# Editing a minibinder against a UrcA family protein

The surface this binder covered on its target, a UrcA family protein from Acetobacteraceae, was mostly helical. A long helix presented a methionine and a leucine among polar and charged side chains, and a neighboring stretch added aspartates, a threonine and a tyrosine. All structures and binding outcomes here were computed rather than measured.

Target sequence: MRLPAILLPALLAVAPAAHAQVDASADATVTGGSVPCSELNNRAMEATLVIRQHASVLSPGIDQDSRVQGIVTLGWLDQWAGRLRGMLDVAESIACFDDGDIETYRRALAMATRVANTAREELLRPSRAAAQQQPPRRRY

Starting 67-residue minibinder: DEESEKSYKKIRKKILRFILDLDTGDPNDDRREELEELAKEARSADISPSNRRALFRQLRLIARFLR

Predicted complex (target, then binder):
């Protein structure tokens, strides 16, 4: 089958054989708490840690002298938040994770969204104060 | 084996909460101590080998984050 290349991160994380034995993997999911749910939870926890890492870089605010770094970090935060969101959608669909775990992961997503939105607004703002006052200060 | 899964879920929830409580703080000594306690709990728990492997995979990733 022609695969649209490899640029689909969230899709691949859910079903390693979304096509090749997609149904064979589905056989394992019938048990709910079996290997597929444990693997999905493991990946969700990894995504949460990565989200925390990138959010902690963005939370203090974006350094205007390093806007490229902020853009890159925001891109990773958005990407990993999307991956976690997709994992949670799958987990709900196949009745994985406890409701408490789902709520905890969604709290992490809410934090990621809040941090990302703040960073996005900061990056999109032309810094009207700076445009007017010309940052007279240095970075040092 | 219901008890084994319950133990796994309990430890997993503690690890997940620990991840969410990882603020940016630099003083990681207390957090390293908490991580060691989680590792002890995960090592001694009566859980399946695959679940234990999953917990320790997470614990190692967290340990690298705390460096």
């Amino acid at each position: 089958m022609r695969l649209p290349a490899i640029l689909l991160p969230a899709l691949l994380a859910v079903a390693p054989a979304a096509h090749a034995q997609v149904d064979a993997s589905a056989d394992a999911t019938v048990t709910g708490g079996s290997v597929p749910c444990s693997e999905l939870n493991n990946r969700a926890m990894e995504a949460t840690l990565v989200i925390r890492q990138h959010a902690s870089v963005l939370s203090p605010g974006i350094d205007q002298d390093s806007r490229v770094q902020g853009i890159v970090t925001l891109g990773w935060l958005d990407q990993w938040a999307g991956r976690l969101r997709g994992m949670l959608d799958v987990a709900e669909s196949i009745a994985c994770f406890d409701d408490g775990d789902i709520e905890t992961y969604r709290r992490a997503l809410a934090m990621a969204t809040r941090v990302a939105n703040t960073a996005r607004e900061e990056l999109l703002r032309p810094s009207r104060a700076a445009a007017q006052q010309q940052p007279p200060r240095r970075r040092y | 084996d219901e008890e084994s899964e319950k133990s796994y879920k309990k430890i997993r929830k503690k690890i997940l909460r620990f991840i969410l409580d990882l603020d940016t703080g630099d003083p990681n000594d207390d957090r390293r101590e908490e991580l060691e306690e989680l590792a002890k709990e995960a090592r001694s728990a009566d859980i399946s080998p695959s679940n234990r492997r999953a917990l320790f995979r997470q614990l190692r990733l967290i340990a690298r984050f705390l460096r």

At the start, the binder's first and third helices lay against target Met45 and Leu49, while the loop after its first helix reached target Arg52 and Ser56. Every edit was to the binder, and each trial began from the running best.

## 1. p.Gln58Ile

Per the model, p.Gln58Ile moved binding sharply upward from the starting design. On the binder's third helix, Gln58 had hydrogen-bonded to target Asn42 and rested against Met45. Isoleucine gave up that hydrogen bonding and nestled among target Asn42, Met45 and Glu46, suggesting that this spot favored nonpolar packing. Binder Tyr8 also engaged target Ser38 and Asn42, though contacts elsewhere lapsed, including binder Leu22's backbone hydrogen bond to target Arg52. The edit was kept.

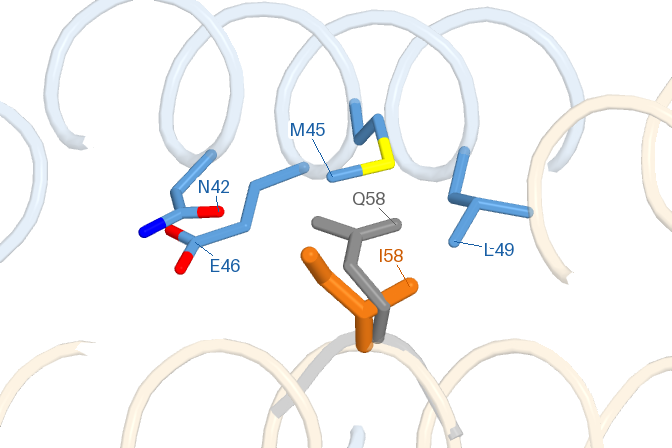
Close-up of p.Gln58Ile, with the old side chain in gray, the new one in orange, and target Asn42, Met45, Glu46 and Leu49 in blue. Only one of the repeated predictions is pictured each time, with dashes for its possible hydrogen bonds; the discussion ignores those that don't recur across predictions.

## 2. p.Arg57Met and p.Phe65Leu

Predicted binding after p.Arg57Met and p.Phe65Leu was greatly reduced, and both were dropped. Methionine lost binder Arg57's salt bridge to target Glu46 and found no steady partner. Farther along the third helix, leucine still met target Leu49 and Gln53, as the larger phenylalanine had. The lost charge pairing probably contributed, but this trial could not separate the edits.

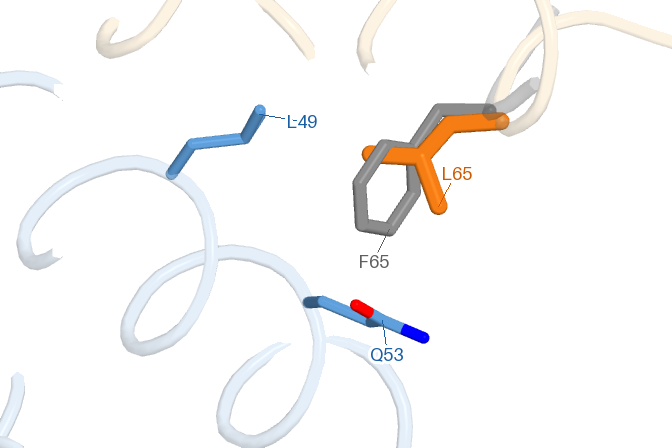
The p.Phe65Leu edit beside target Leu49 and Gln53.

## 3. p.Asp30Ala and p.Arg64Glu

The computed affinity of the variant carrying p.Asp30Ala and p.Arg64Glu came out about even with the running best. Neither loop position 30 nor third-helix position 64 held a steady target contact before or after, which may be why the charge changes were tolerated. Neither was kept.

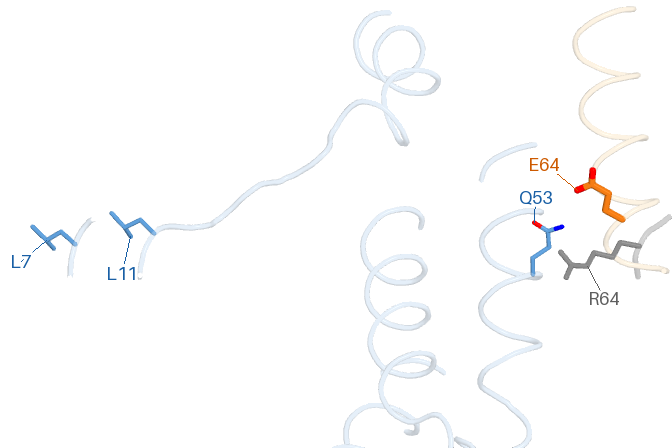
The p.Arg64Glu edit with target Leu7, Leu11 and Gln53.

## 4. p.Ile58Asn

The model's verdict on p.Ile58Asn was much weaker binding. Isoleucine had sat against target Asn42, Met45 and Glu46, whereas the variant could not be placed reliably, leaving its contacts unknown. With both glutamine and asparagine far behind, this position appeared to prefer a hydrocarbon side chain to an amide. Binder Ile58 stayed.

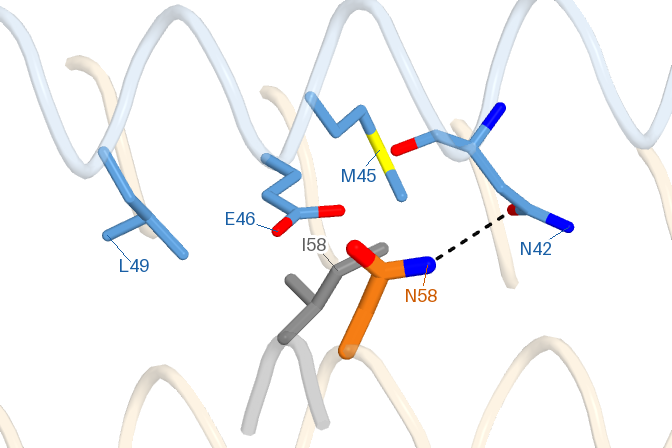
The p.Ile58Asn edit with target Asn42, Met45, Glu46 and Leu49.

## 5. p.Arg57Ser

Next to the running best, the p.Arg57Ser variant was predicted to bind worse. Arginine had formed a salt bridge with target Glu46, which the short serine only grazed. Binder Tyr8, Asn51 and Ile58 also lost contacts with target Asn42. The bridge seemed worth having despite the like charge of nearby target Arg43, and arginine remained.

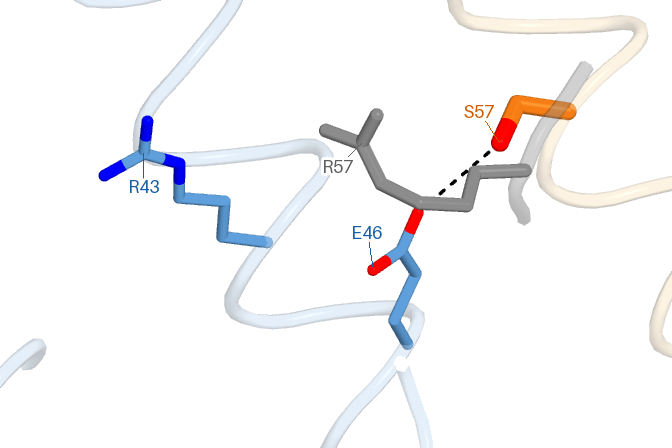
The p.Arg57Ser edit near target Arg43 and Glu46.

## 6. p.Thr24Pro

With p.Thr24Pro, modelled binding rose above the running best. By this stage the loop threonine had no steady target contact, whereas proline leaned on target Ser56. Binder Leu22 recovered its backbone hydrogen bond to target Arg52 and binder Leu61 met target Glu46, although binder Asp23 lost its salt bridge to that arginine. Proline restricts backbone motion, so it may have favored a better-fitting loop. It was carried forward.

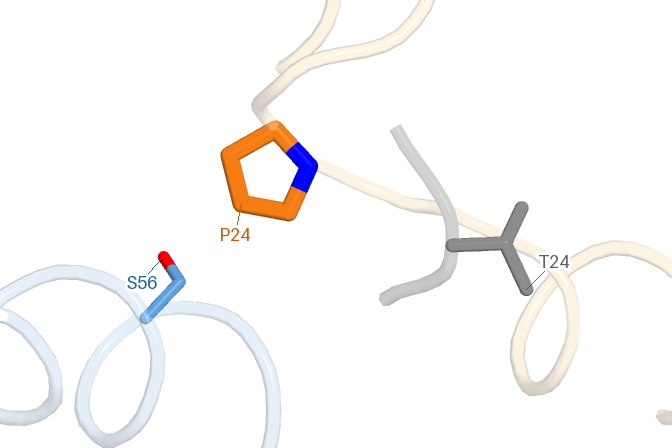
The p.Thr24Pro edit beside target Ser56.

## 7. p.Tyr8His and p.Leu55Asn

After p.Tyr8His and p.Leu55Asn, predicted binding fell steeply, and the pair was discarded. Binder Tyr8, on the first helix, had packed against and hydrogen-bonded to target Ser38 and Asn42. Binder Leu55, on the third, had only brushed target Asn42 and Met45. No dependable bound arrangement emerged, so histidine's shorter reach and asparagine's polarity both remained possible causes.

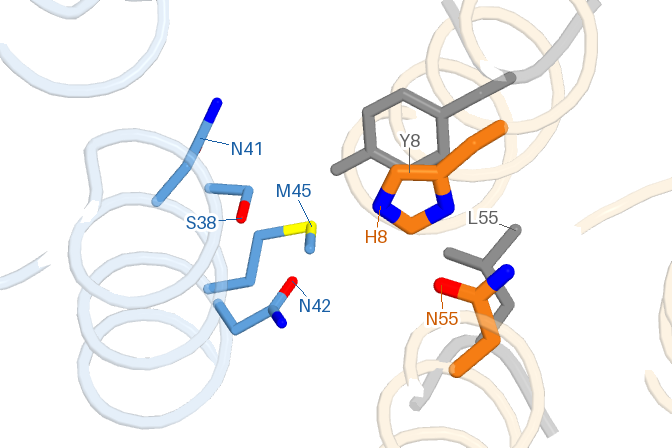
The p.Tyr8His and p.Leu55Asn edits with target Ser38, Asn41, Asn42 and Met45.

## 8. p.Leu55Tyr

The expected affinity of the p.Leu55Tyr variant came out behind the running best. Tyrosine pressed against target Met45, where leucine had made only glancing contact, so the contacts alone did not explain the decline. The larger ring may have fitted poorly among its neighbors. Leucine was retained.

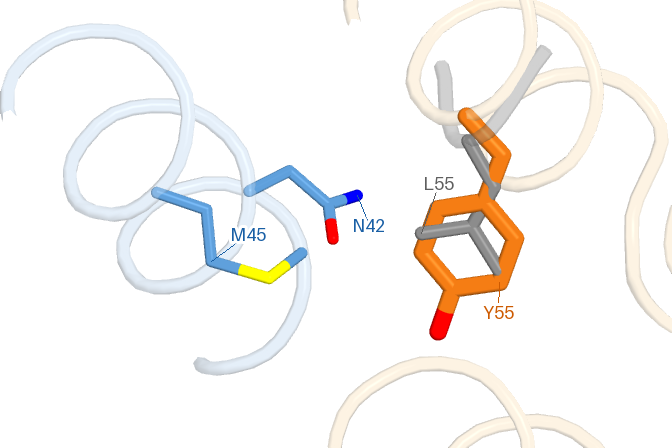
The p.Leu55Tyr edit near target Asn42 and Met45.

## 9. p.Leu22Met and p.Gly25Gln

The computed verdict on p.Leu22Met with p.Gly25Gln was improved binding, and both loop edits were kept. Methionine preserved the backbone hydrogen bond to target Arg52 and also reached the nonpolar target Leu49. Where glycine had offered no steady contact, glutamine lay against target Ser56 and hydrogen-bonded to its backbone. Either or both could have supplied the gain.

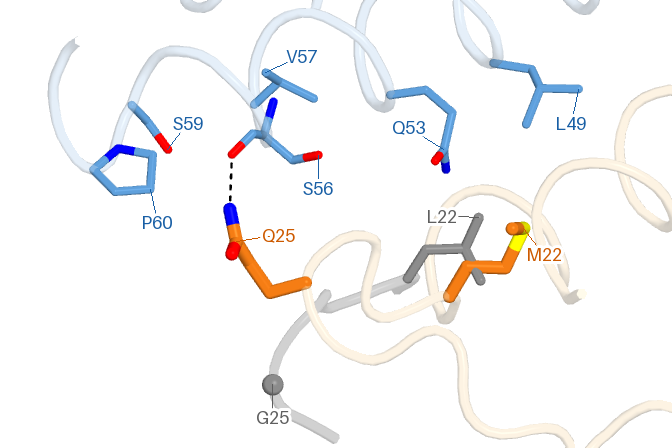
The p.Leu22Met and p.Gly25Gln edits with target residues including Leu49, Gln53 and Ser56.

## 10. p.Ile19Lys

Compared with the running best, the p.Ile19Lys variant was predicted to bind far worse and was rejected. This first-helix isoleucine had covered target Met45 and Leu49, and with lysine the binder's placement became uncertain. A likely reason was the cost of burying a charge against such nonpolar side chains.

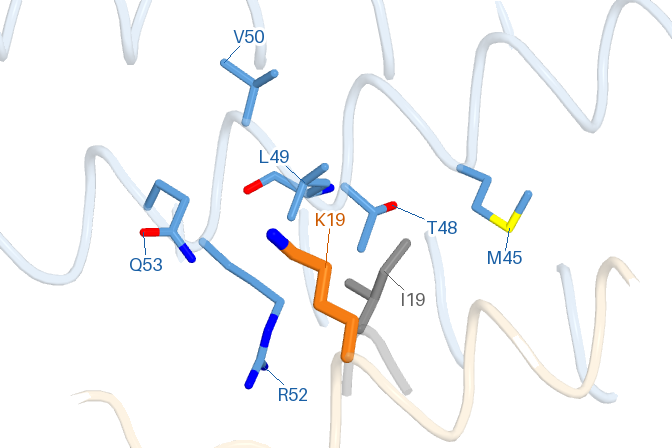
The p.Ile19Lys edit, laid onto the earlier design's pose, with target residues including Met45, Thr48 and Leu49.

## 11. p.Phe18Leu

Per the model, p.Phe18Leu moved binding downward, so phenylalanine stayed. Neither side chain at this first-helix position steadily touched the target, and binder Ile19 gained contact with target Thr48. The contacts left the loss unexplained, though the ring may have supported the binder's own fold.

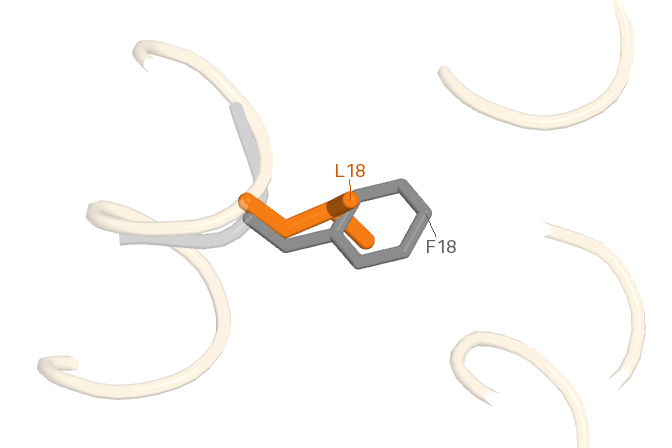
The p.Phe18Leu edit, with no target residue close enough to draw.

## 12. p.Glu41Asp

Predicted binding after p.Glu41Asp was essentially unchanged. The edit shortened a side chain on the binder's second helix while preserving its charge, and neither version engaged the target. It was not kept.

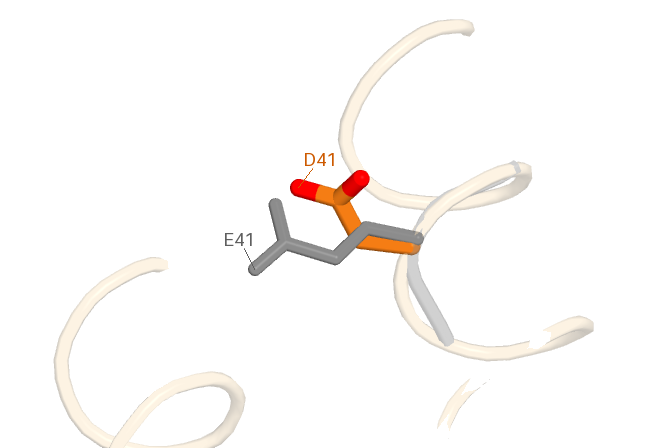
The p.Glu41Asp edit, with no target residue in drawing range.

## 13. p.Ala45Ser

The modelled affinity of the p.Ala45Ser variant came out roughly level with the running best. This binder loop position lacked a steady target contact with or without the added hydroxyl, and alanine remained.

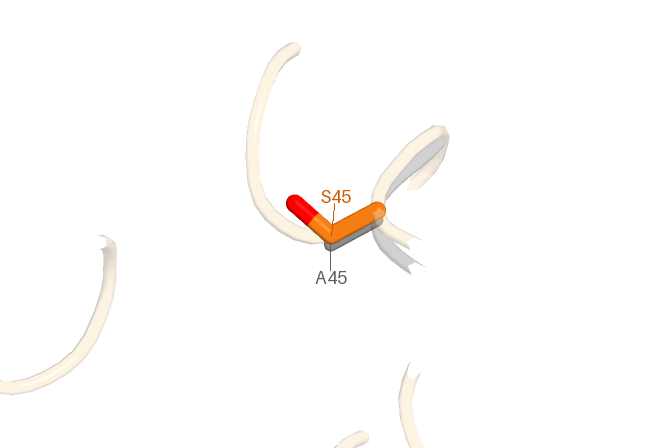
The p.Ala45Ser edit, with no target residue near enough to show.

## 14. p.Asp21Thr and p.Asn28Thr

The predicted verdict on p.Asp21Thr with p.Asn28Thr was little change in binding. Neither binder position, at the end of the first helix and in the following loop, had a lasting target contact before or after. Binder Met22 slipped off target Leu49 without an evident net cost. The pair was set aside.

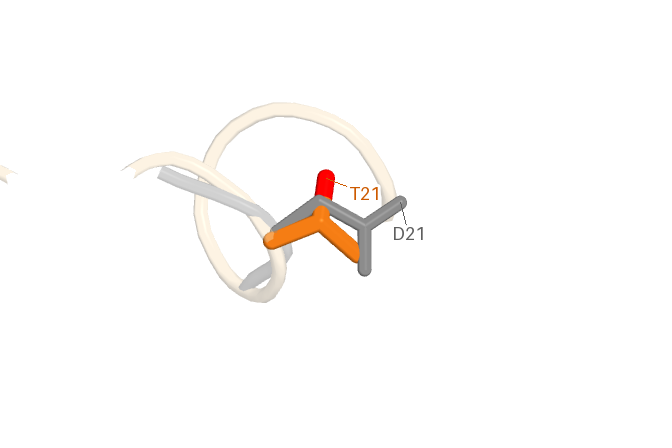
The p.Asp21Thr edit, with no target residue close enough to appear.

## 15. p.Lys10Arg and p.Leu61Arg

Next to the running best, the variant with p.Lys10Arg and p.Leu61Arg was expected to bind worse, and neither was kept. First-helix position 10 made no steady target contact in either form. Arginine at third-helix position 61 still touched target Leu49, but binder Met22 and Phe65 lost that residue, and binder Ile19 lost target Met45. A charge beside the nonpolar patch plausibly disturbed the packing, although neither edit was tested alone.

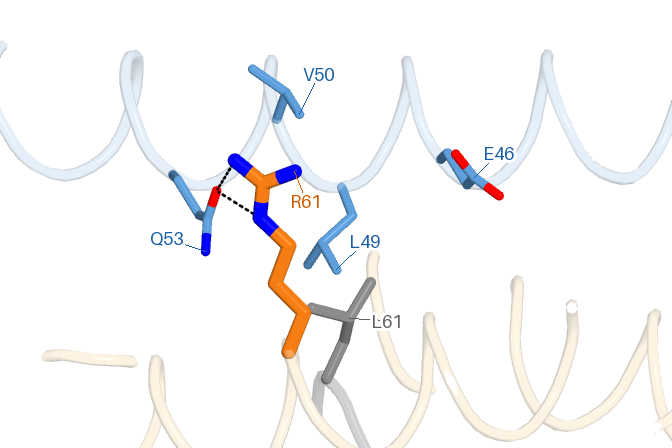
The p.Leu61Arg edit with target Glu46, Leu49, Val50 and Gln53.

## 16. p.Ile11Val

With p.Ile11Val, computed binding moved neither clearly up nor down. Both residues at this first-helix position lacked steady target contacts, and the small trim was apparently tolerated. Isoleucine was retained.

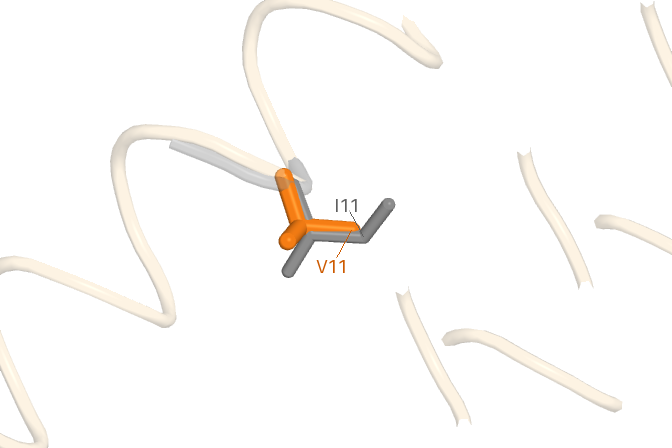
The p.Ile11Val edit, with no target residue near enough to draw.

## 17. p.Leu20Asp

Binding after p.Leu20Asp was predicted to be reduced, and the edit was dropped. The first-helix leucine had rested on target Arg52 and Thr104, with a backbone hydrogen bond to the former. Aspartate instead formed a salt bridge with target Arg107, and its helix gained contacts with target Asp98 and Asp101. However, binder Ile19 and Met22 came away from target Met45 and Leu49, respectively, and binder Gln25 lost its hydrogen bond to target Ser56. The new charge pairing apparently did not repay these losses.

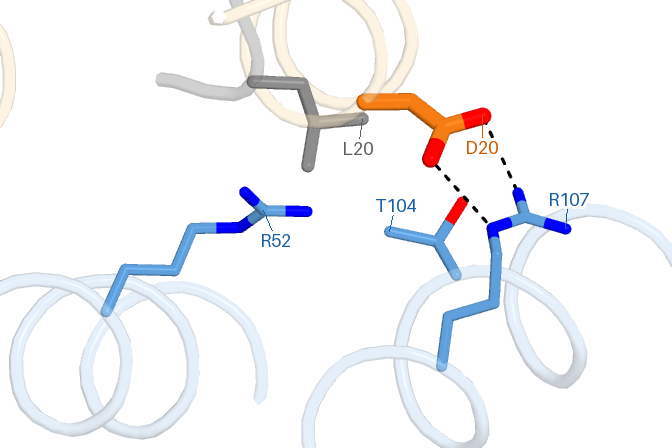
The p.Leu20Asp edit with target Arg52, Thr104 and Arg107.

## 18. p.Met22Gln and p.Leu55Met

The predicted affinity of the variant combining p.Met22Gln and p.Leu55Met trailed the running best. Glutamine only skimmed target Arg52, giving up methionine's backbone hydrogen bond there and its packing against target Leu49. Binder position 55 lost its faint target contacts. Among other shifts, binder Gln25 lost its hydrogen bond to target Ser56, and binder Ile58 left target Asn42. Either edit might have loosened the interface, and both were discarded.

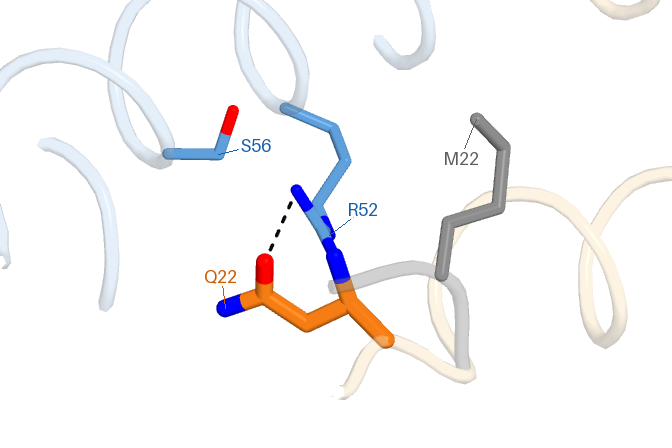
The p.Met22Gln edit near target Arg52 and Ser56.

## 19. p.Ile15Met

The model's verdict on p.Ile15Met was about the same binding. Both side chains reached target Met45 from the first helix, suggesting some freedom in nonpolar shape here. The edit was not adopted.

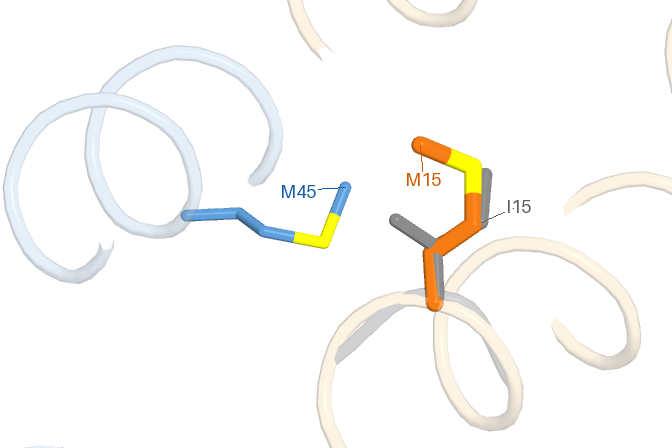
The p.Ile15Met edit beside target Met45.

## The final design and what this target wants

The best design came from trial 9 and carried p.Leu22Met, p.Thr24Pro, p.Gly25Gln and p.Gln58Ile. It was predicted to bind far better than the start, with a confidently modelled interface.

Final sequence: DEESEKSYKKIRKKILRFILDMDPQDPNDDRREELEELAKEARSADISPSNRRALFRILRLIARFLR

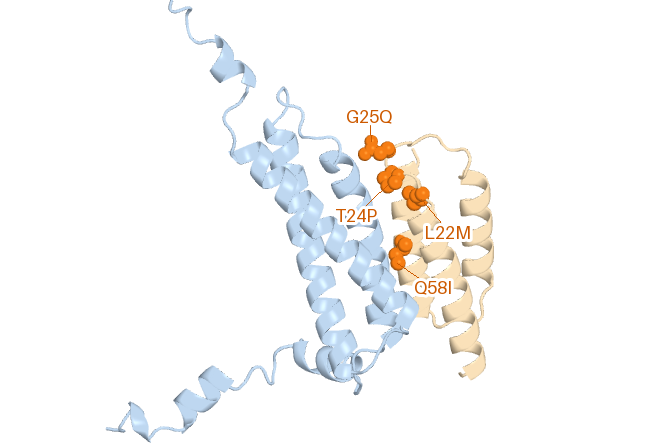
The whole final complex, with the target in pale blue, the binder in pale orange and the side chains that differ from the start as orange spheres.

The predictions favored a nonpolar cover over target Met45 and Leu49, supplied by binder Ile15, Leu16, Ile19, Met22, Ile58, Leu61, Ile62 and Phe65. The clearest evidence was for isoleucine at binder positions 19 and 58, while position 15 also accepted methionine.

Around that center, the favored design matched polar groups. Binder Arg57 paired with target Glu46, binder Arg12 and Lys13 met the acidic patch of target Asp98 and Asp101, and binder Tyr8 and Asn51 hydrogen-bonded to target Ser38 and Asn42. The binder loop did best with Pro24 and the jointly introduced Met22 and Gln25, lying along target Arg52 and Ser56.

The predictions argued against putting charges or amides into the nonpolar center, removing binder Arg57, or trading binder Leu20's packing for a salt bridge. They also favored leaving binder Phe18 and Leu55 alone, even though these had little or no contact with the target. The other edits tried away from the interface brought no predicted gain.